# Designing a Minibinder for a DUF29 Domain-Containing Protein

The target is a DUF29 domain-containing protein from Aurantimonas, and the binder is a 64-residue minibinder.

Target sequence: MSDNTVPDRTAHASDFFAWSQDQARLLRRLPGLCPDLPHALDLENVAEEIEDLGRAELAALESQIRNIFVHLIKACSDPASRAIPHWRTEATIFHAELVQRFFPSLRQRIDLQQTWRLALRIAHAALREHGREIGADMPADCPFRLDELVAEDFDFDQAAARLAIQRNADRTS

Starting binder sequence: MSARTRFIIEMLMELIREFRENKGNLSDDEKREMLREILSYILELVKLEFDSYDDEIFNEFFFA

Backbone model:
Amino acid sequence: MSDNTVPDRTAHASDFFAWSQDQARLLRRLPGLCPDLPHALDLENVAEEIEDLGRAELAALESQIRNIFVHLIKACSDPASRAIPHWRTEATIFHAELVQRFFPSLRQRIDLQQTWRLALRIAHAALREHGREIGADMPADCPFRLDELVAEDFDFDQAAARLAIQRNADRTS
Amino acid sequence: MSARTRFIIEMLMELIREFRENKGNLSDDEKREMLREILSYILELVKLEFDSYDDEIFNEFFFA
């Protein structure tokens, strides 16, 4: 018996981002479909509010990815840090939330490269507060694919090791 | 315009006003529920004004 993980129960229960964008799009079509609707009924404002909820979901996902990246960069840059078990635990929590909220409609909207670059700036600031620097060969561009990050079997230590391997490859190019 | 249609429009205008005034104090879940109620009344209004539209399509249009 195969487990059906397709989110087809309701758009509300499955893919809120897709539902929010579809509702907003359809609300904006209503004046053309229903010309007798009162113009005082501010359907554009309702559509904007629904889209804003969808964008908040996207922003929450990007924040979880960013927080994972910050911890990976810090662990790779300061591998003797006593904080690594704490960062691993936090990254596990961030990843659990990411997996719970991720749906296919978000794939085209997540800006992974910008999220990585922001994480570099945040990690740099955090490392400097403790007299550390980002590792000299840290990639400027995100070395991870989104599919790896949203996989249920994502592992912090494997990701950090992957990051270290990517650093070595960059140095040999 | 029927009395039913007029009532739904008045309810919609009140719900939209209430949402706008309170949204800064609502969680995302609470906003979602209020917007679902607003969408439900919009669907009812469309059904009243559109005799030839397929109700099944319009129900899917506003509900997941």
């Amino acid at each position: 018996m195969s487990d059906n993980t397709v989110p087809d129960r309701t758009a509300h229960a499955s893919d809120f981002f897709a539902w929010s964008q579809d509702q907003a799009r359809l609300l904006r079509r209503l004046p053309g479909l229903c010309p007798d609707l009162p113009h005082a009924l501010d359907l554009e404002n309702v559509a904007e509010e629904i889209e804003d909820l969808g964008r908040a979901e996207l922003a929450a996902l990007e924040s979880q990815i960013r927080n994972i990246f910050v911890h990976l960069i810090k662990a790779c840059s300061d591998p003797a840090s006593r904080a690594i078990p704490h960062w691993r635990t936090e990254a596990t929590i961030f990843h659990a939330e990411l997996v719970q909220r991720f749906f296919p409609s978000l794939r085209q909207r997540i800006d992974l490269q910008q999220t990585w670059r922001l994480a570099l700036r945040i990690a740099h600031a955090a490392l400097r507060e403790h007299g550390r620097e980002i590792g000299a060969d840290m990639p400027a561009d995100c070395p991870f694919r989104l599919d790896e990050l949203v996989a249920e079997d994502f592992d912090f230590d494997q990701a950090a090791a992957r990051l270290a391997i990517q650093r070595n490859a960059d140095r040999t190019s | 315009m029927s009395a039913r249609t007029r009532f739904i429009i008045e309810m919609l205008m009140e719900l939209i006003r209430e949402f706008r005034e309170n949204k800064g104090n609502l969680s995302d879940d609470e906003k979602r529920e209020m917007l679902r109620e607003i969408l439900s009344y919009i669907l009812e209004l469309v059904k009243l004004e559109f005799d030839s539209y397929d109700d099944e399509i319009f129900n899917e249009f506003f509900f997941a």

Every structure and binding outcome described here was computed by a structure prediction model, and none was measured in a laboratory.

## 1. E33D and F50M

Introduced into this binder, E33D and F50M were together predicted to be a neutral change for binding, so the starting design remained the best so far. Binder residue 33, on helix 2, had no steady target contact as either acid. In the loop after that helix, F50 packed against the target's C34, and M50 did the same. Methionine is also greasy and fairly large, which probably let it stand in for the ring.

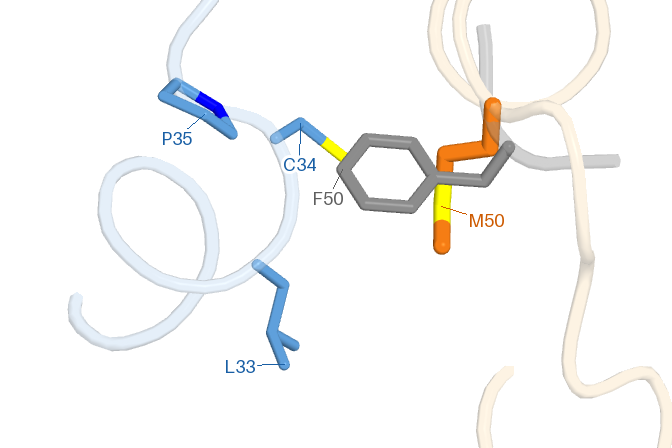
F50M in the binder loop, with the old side chain in gray, the new one in orange and target residues L33, C34 and P35 in blue. In every panel, a dashed line is a polar contact in that particular model; some don't hold up in repeat predictions, and the text doesn't count them.

## 2. L35S and F63N

Here's the takeaway for L35S and F63N: predicted binding deteriorated sharply, and neither change was kept. L35, on helix 2, had packed against the target's E49 and I50, while F63, near the binder's C-terminus, only grazed the target's W19. With both replaced, the model no longer settled on a placement for the binder. Both changes put small polar groups where there had been greasy ones, which likely weakened the hydrophobic contact, but the pair cannot be separated.

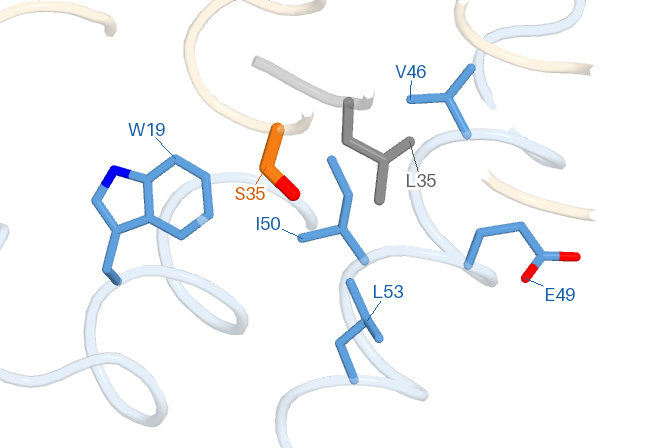
L35S on binder helix 2, near target residues W19, V46, E49, I50 and L53.

## 3. R32S and F61G

In this model, R32S and F61G appeared to leave the binder worse at binding the target, so the starting design stayed in place. R32, on helix 2, had lain against the target's F16; S32 made only slight contact with L53. In the C-terminal loop, F61 had packed on the target's L26 and L30 while its backbone hydrogen-bonded to Q23. G61 kept the backbone bond but lost the packing, as expected of a residue with no side chain. Either loss could have contributed.

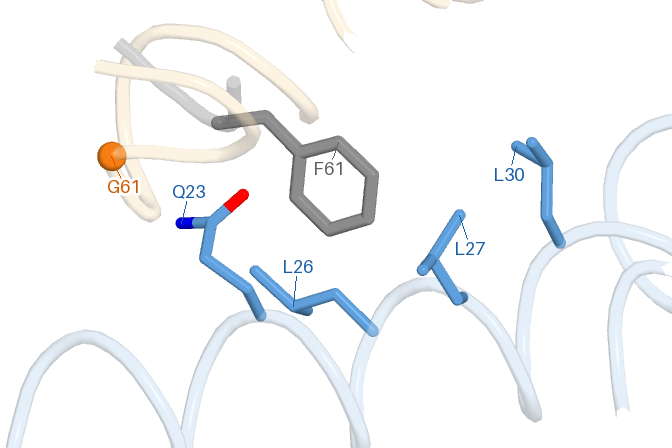
F61G in the C-terminal loop, near target residues Q23, L26, L27 and L30.

## 4. L39F and F58L

Introduced into this binder, L39F and F58L were predicted to be a setback for binding, and the best design so far did not change. L39, on helix 2, had packed among the target's W19, L27 and I50. F39 still met W19 and L27 and added Q23, but lost I50. Phenylalanine's larger, flatter side chain may have suited this pocket less well. Binder residue 58 had no steady target contact before or after, though its change cannot be ruled out as a contributor.

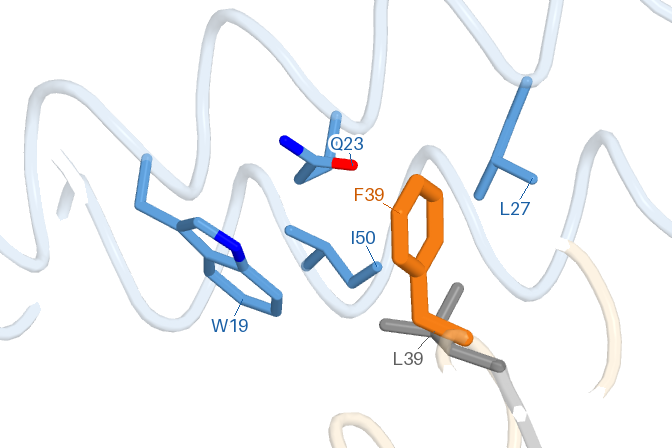
L39F on binder helix 2, near target residues W19, Q23, L27 and I50.

## 5. R20S and I38V

Here's the takeaway for R20S and I38V: predicted binding deteriorated by a wide margin, and both were dropped. R20, on helix 1, had only brushed the target's D42 and N45. I38, on helix 2, had packed against the target's V46. The variant had no dependable modelled pose, so its new contacts could not be read. Valine is only slightly smaller than isoleucine, and the old contacts do not explain so large a fall.

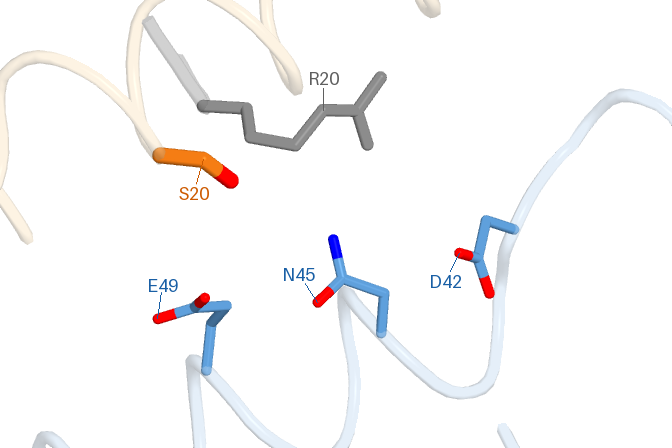
R20S on binder helix 1, near target residues D42, N45 and E49.

## 6. Y53D and F61L

In this model, Y53D and F61L appeared to leave the binder no better or worse at binding the target, and the starting design still stood. Y53, on the short helix 3, had just reached the target's L33; D53 had no steady contact. L61 gave up the backbone hydrogen bond to the target's Q23 and the packing on L30, but still packed on L26. Leucine is itself greasy, which may be why the loop tolerated it.

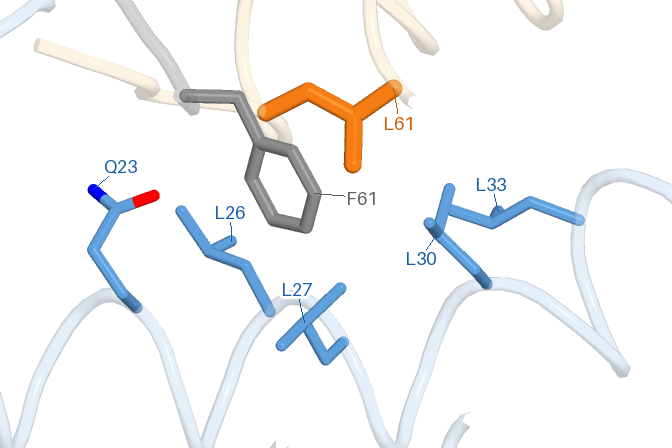
F61L in the C-terminal loop, near target residues Q23, L26, L27, L30 and L33.

## 7. L12A and F50S

Introduced into this binder, L12A and F50S were predicted to be a neutral change for binding, and neither was carried forward. L12, on helix 1, had packed on the target's L41, which the much smaller A12 scarcely reached. S50 lost the loop's contact with the target's C34. Elsewhere, the binder's R36 gained packing on W19 and L39 gained packing on Q23. Those gains may have offset the losses, though the contacts do not settle it.

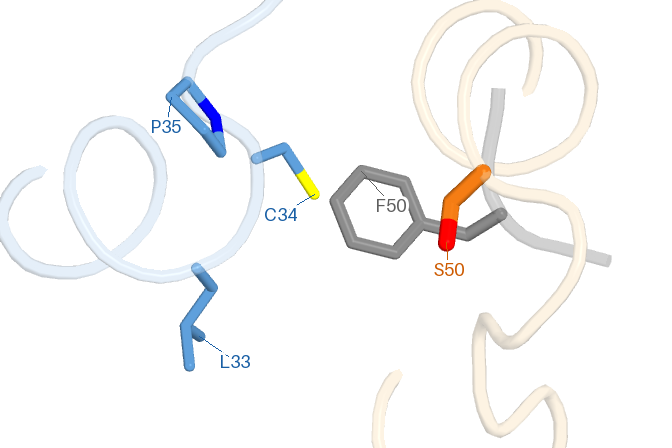
F50S in the binder loop, near target residues L33, C34 and P35.

## 8. R32S and F58Y

Here's the takeaway for R32S and F58Y: predicted binding deteriorated, and the starting design remained the best so far. On helix 2, R32's packing against the target's F16 shrank to light touches on F16 and L53. Serine is much shorter than arginine, which plausibly accounts for the lost contact. Binder residue 58 had no steady target contact as phenylalanine or tyrosine.

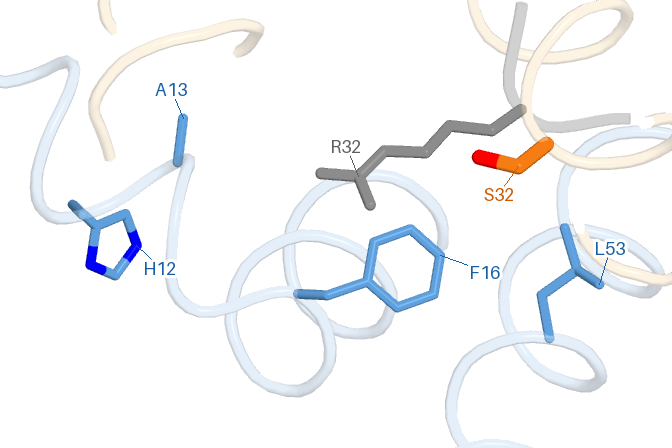
R32S on binder helix 2, near target residues H12, A13, F16 and L53.

## 9. K31D and F50I

In this model, K31D and F50I appeared to leave the binder far worse at binding the target, so both were set aside. K31, on helix 2, had packed on the target's L53, and F50 on C34. The model could not place the changed binder with confidence. D31 exchanged a long, positively charged side chain for a short, negative one, which may have cost the packing on L53, but the effect of I50 cannot be separated from it.

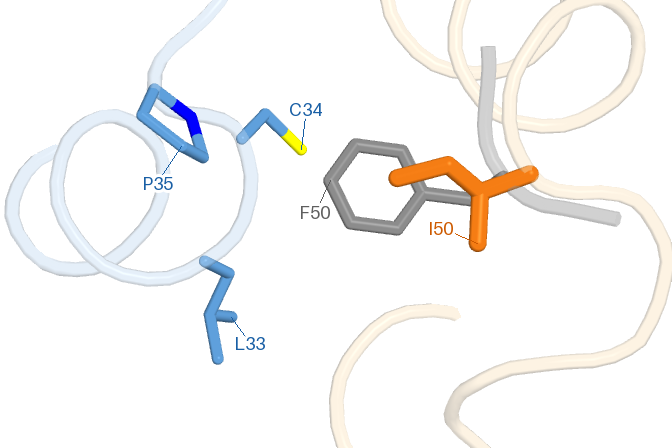
F50I, with the variant laid onto the earlier design's pose, near target residues L33, C34 and P35.

## 10. I9Y and R20E

Introduced into this binder, I9Y and R20E were predicted to be an improvement for binding, and the design carrying both became the best so far. Both residues lie on helix 1. Y9 packed on the target's P38, as I9 had. E20 formed a hydrogen bond to the target's N45, where R20 had made only slight contact, although it also sat near the like-charged E49. The new polar contact is a plausible source of the gain, but the changes were not tested apart.

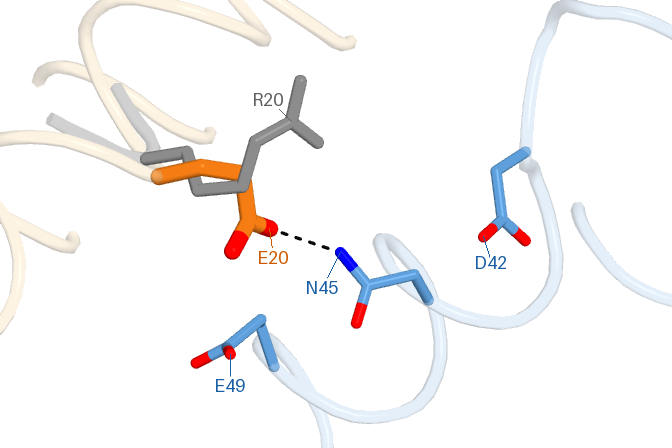
R20E on binder helix 1, near target residues D42, N45 and E49.

## 11. F19L and L39Y

Here's the takeaway for F19L and L39Y: predicted binding deteriorated greatly, and the design with Y9 and E20 stayed the best so far. F19, on helix 1, had packed on the target's E49. L39, on helix 2, had sat among W19, Q23, L27 and I50. The model found no reliable pose for the variant. Tyrosine brought extra bulk and a polar group to a largely greasy site, a likely poor match, but F19L may also have contributed.

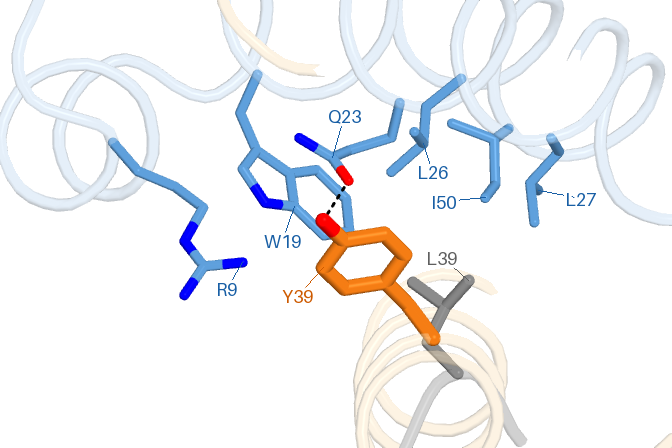
L39Y on binder helix 2, near target residues R9, W19, Q23, L26, L27 and I50.

## 12. D28N and F62L

In this model, D28N and F62L appeared to leave the binder no better or worse at binding the target, and neither was kept. At the start of helix 2, N28 packed on the target's L53 just as D28 had. In the C-terminal loop, F62 had packed on L26 and L27, while L62 kept only L26. The retained greasy contact may have limited any loss.

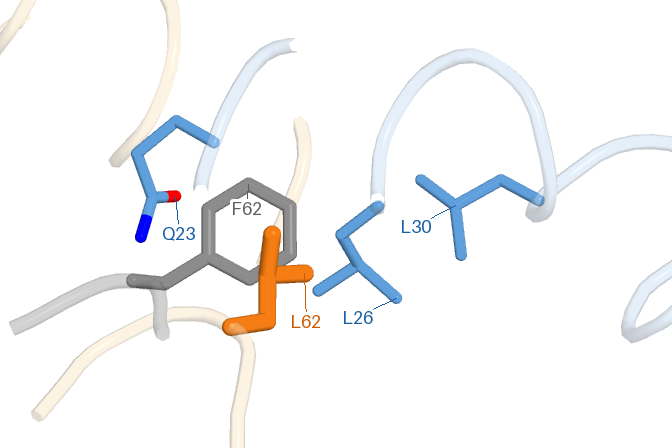
F62L, with the old binder laid onto the new pose, near target residues Q23, L26 and L30.

## 13. M13F and F58L

Introduced into this binder, M13F and F58L were predicted to be a large setback for binding, so the best design so far was unchanged. M13, on helix 1, had packed on the target's L41; F13 packed on A40 instead. The binder's V46 also lost its packing on L37. The rigid phenylalanine ring may have fitted poorly here, but the contacts do not fully explain so large a drop. Residue 58 again had no steady target contact.

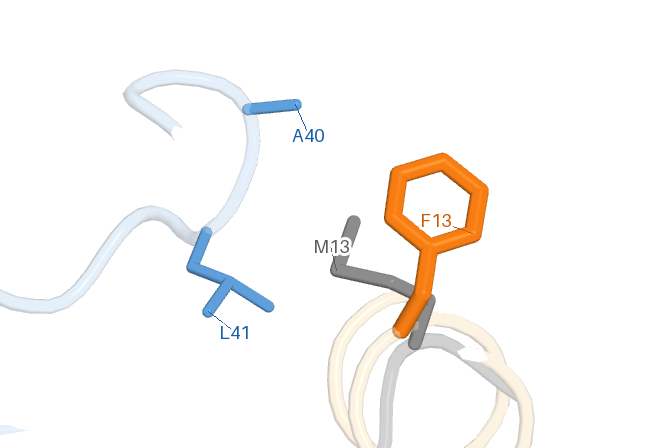
M13F on binder helix 1, near target residues A40 and L41.

## 14. D28R and E60W

Here's the takeaway for D28R and E60W: predicted binding improved, and both changes were carried forward. R28 kept the contact with the target's L53, added A56 and formed a salt bridge with E57, despite lying near the like-charged R101. In the C-terminal loop, E60 had made no steady contact, whereas W60 packed on L26. The whole pose also shifted. Opposite charge at one site and a large aromatic at the other both offer plausible reasons for the gain, which cannot be divided between them.

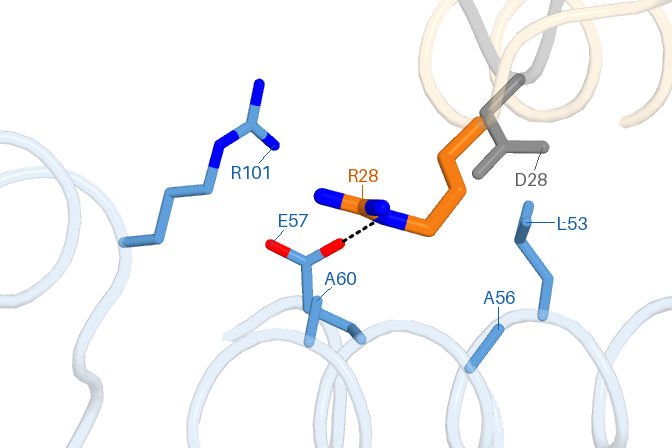
D28R on binder helix 2, near target residues L53, A56, E57, A60 and R101.

## 15. L45F and W60H

In this model, L45F and W60H appeared to leave the binder no better or worse at binding the target, so L45 and W60 were retained. On helix 2, L45 had packed on the target's L37, while F45 turned to P38 and L41. H60 only skimmed L26, where W60 had packed. The new contacts of F45 may have made up for the smaller ring at residue 60.

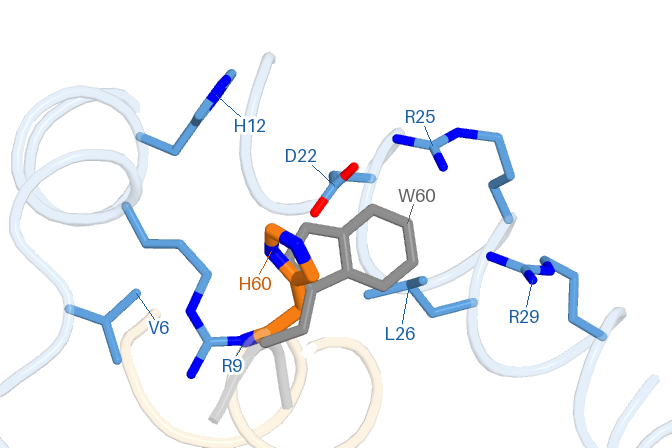
W60H in the C-terminal loop, near target residues V6, R9, H12, D22, R25, L26 and R29.

## 16. W60K and F63K

Introduced into this binder, W60K and F63K were predicted to be a severe setback for binding, and neither was adopted. W60 had packed on the target's L26, and F63 had lightly touched H12, W19 and Q23. Neither lysine kept a steady target contact. Replacing two aromatic rings with charged chains probably stripped this loop of its greasy hold.

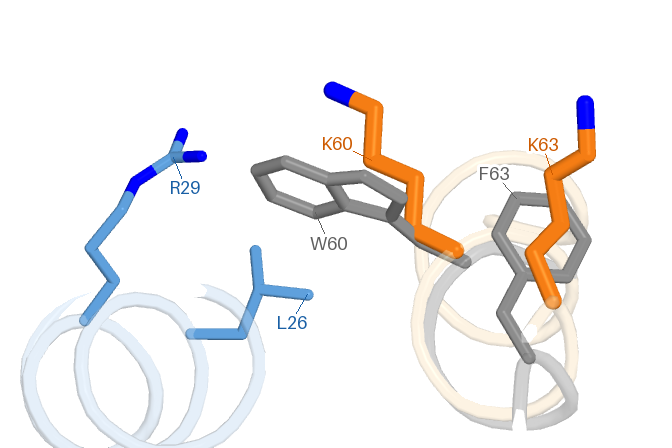
W60K and F63K, with the old binder laid onto the new pose, near target residues L26 and R29.

## 17. F19Y and S40E

Here's the takeaway for F19Y and S40E: predicted binding improved, and this design became the best so far. On helix 1, Y19 kept F19's packing on the target's E49 and added a hydrogen bond to it. Tyrosine retains the aromatic ring and brings a hydroxyl group, which likely suits an acidic neighbor. Residue 40, on helix 2, had no steady target contact before or after, so any part it played is unclear.

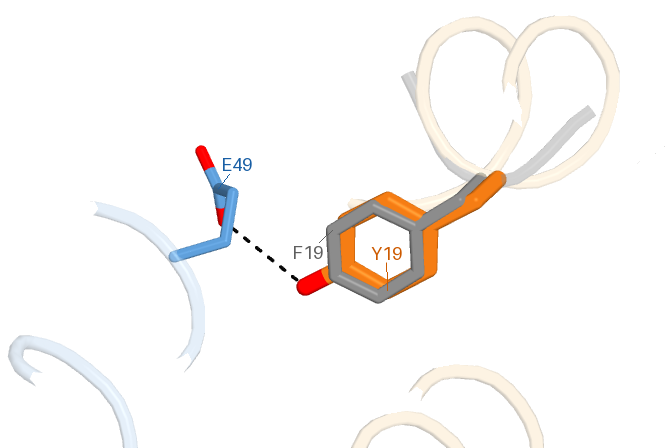
F19Y on binder helix 1, near target residue E49.

## 18. I38V and F62Y

In this model, I38V and F62Y appeared to leave the binder worse at binding the target, and the design with Y19 and E40 remained the best. V38, on helix 2, still packed on the target's V46, though with a slightly smaller side chain. F62 had only grazed W19, and Y62 had no steady contact. These small differences give no firm explanation for the decline.

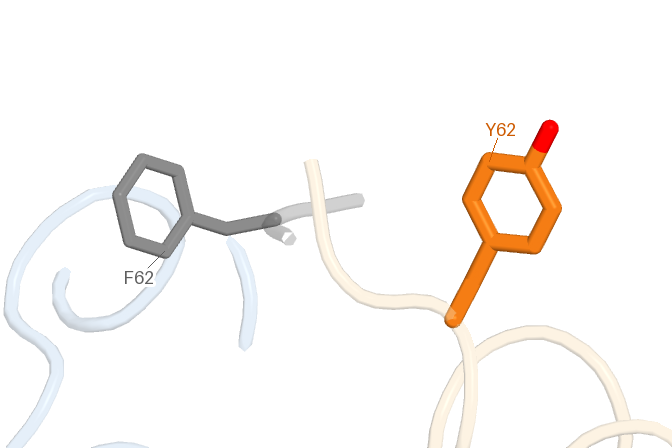
F62Y in the C-terminal loop, with the old binder laid onto the new pose and no target residue close enough to be drawn.

## The final design

The overall best was the design carrying I9Y, R20E, D28R, E60W, F19Y and S40E. It was predicted to bind far better than the starting design.

Final binder sequence: MSARTRFIYEMLMELIREYEENKGNLSRDEKREMLREILEYILELVKLEFDSYDDEIFNWFFFA

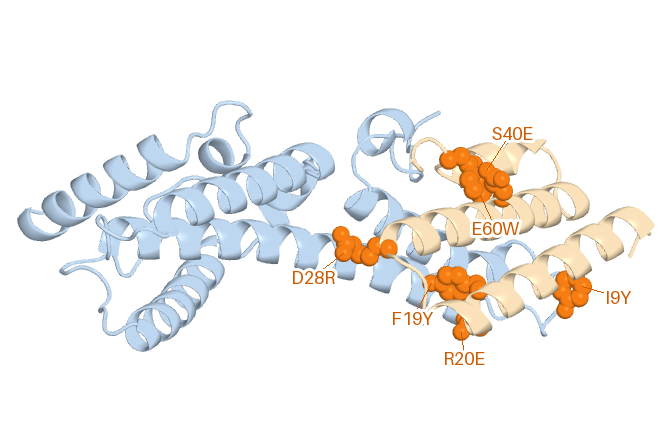
The whole final complex, with the target in pale blue, the binder in pale orange and the side chains that differ from the start as orange spheres.

## What this target wants from a binder

The predictions favor a greasy core on helix 2, flanked by polar and charged contacts. L35, I38 and L39 face the target's W19, L27, V46, E49 and I50. Keeping leucine at 39 is favored, since both aromatic replacements came with losses. Serine at 35 and valine at 38 also appeared only in weaker designs, though always alongside other changes.

Around that core, the predictions favor matching the target's polar groups. Tyrosine at 19 can pack on and hydrogen-bond to E49, K23 forms a salt bridge with the same residue, and glutamate at 20 can reach N45. Arginine at 28 can pair with E57. At 32, arginine is preferred to serine, which accompanied a loss both times it was tried.

The C-terminal loop appears to want greasy or aromatic side chains. Tryptophan at 60 can pack on L26, and histidine was tolerated there alongside L45F. Polar replacements at 63 appeared only in much weaker designs, so phenylalanine is the safer choice.

Some positions look more forgiving. Residue 50 accepted methionine and even serine in neutral pairs, while isoleucine appeared in a much weaker one. Alanine at 12 was also tolerated in a pair. Because every change was tested with another, these preferences remain tentative.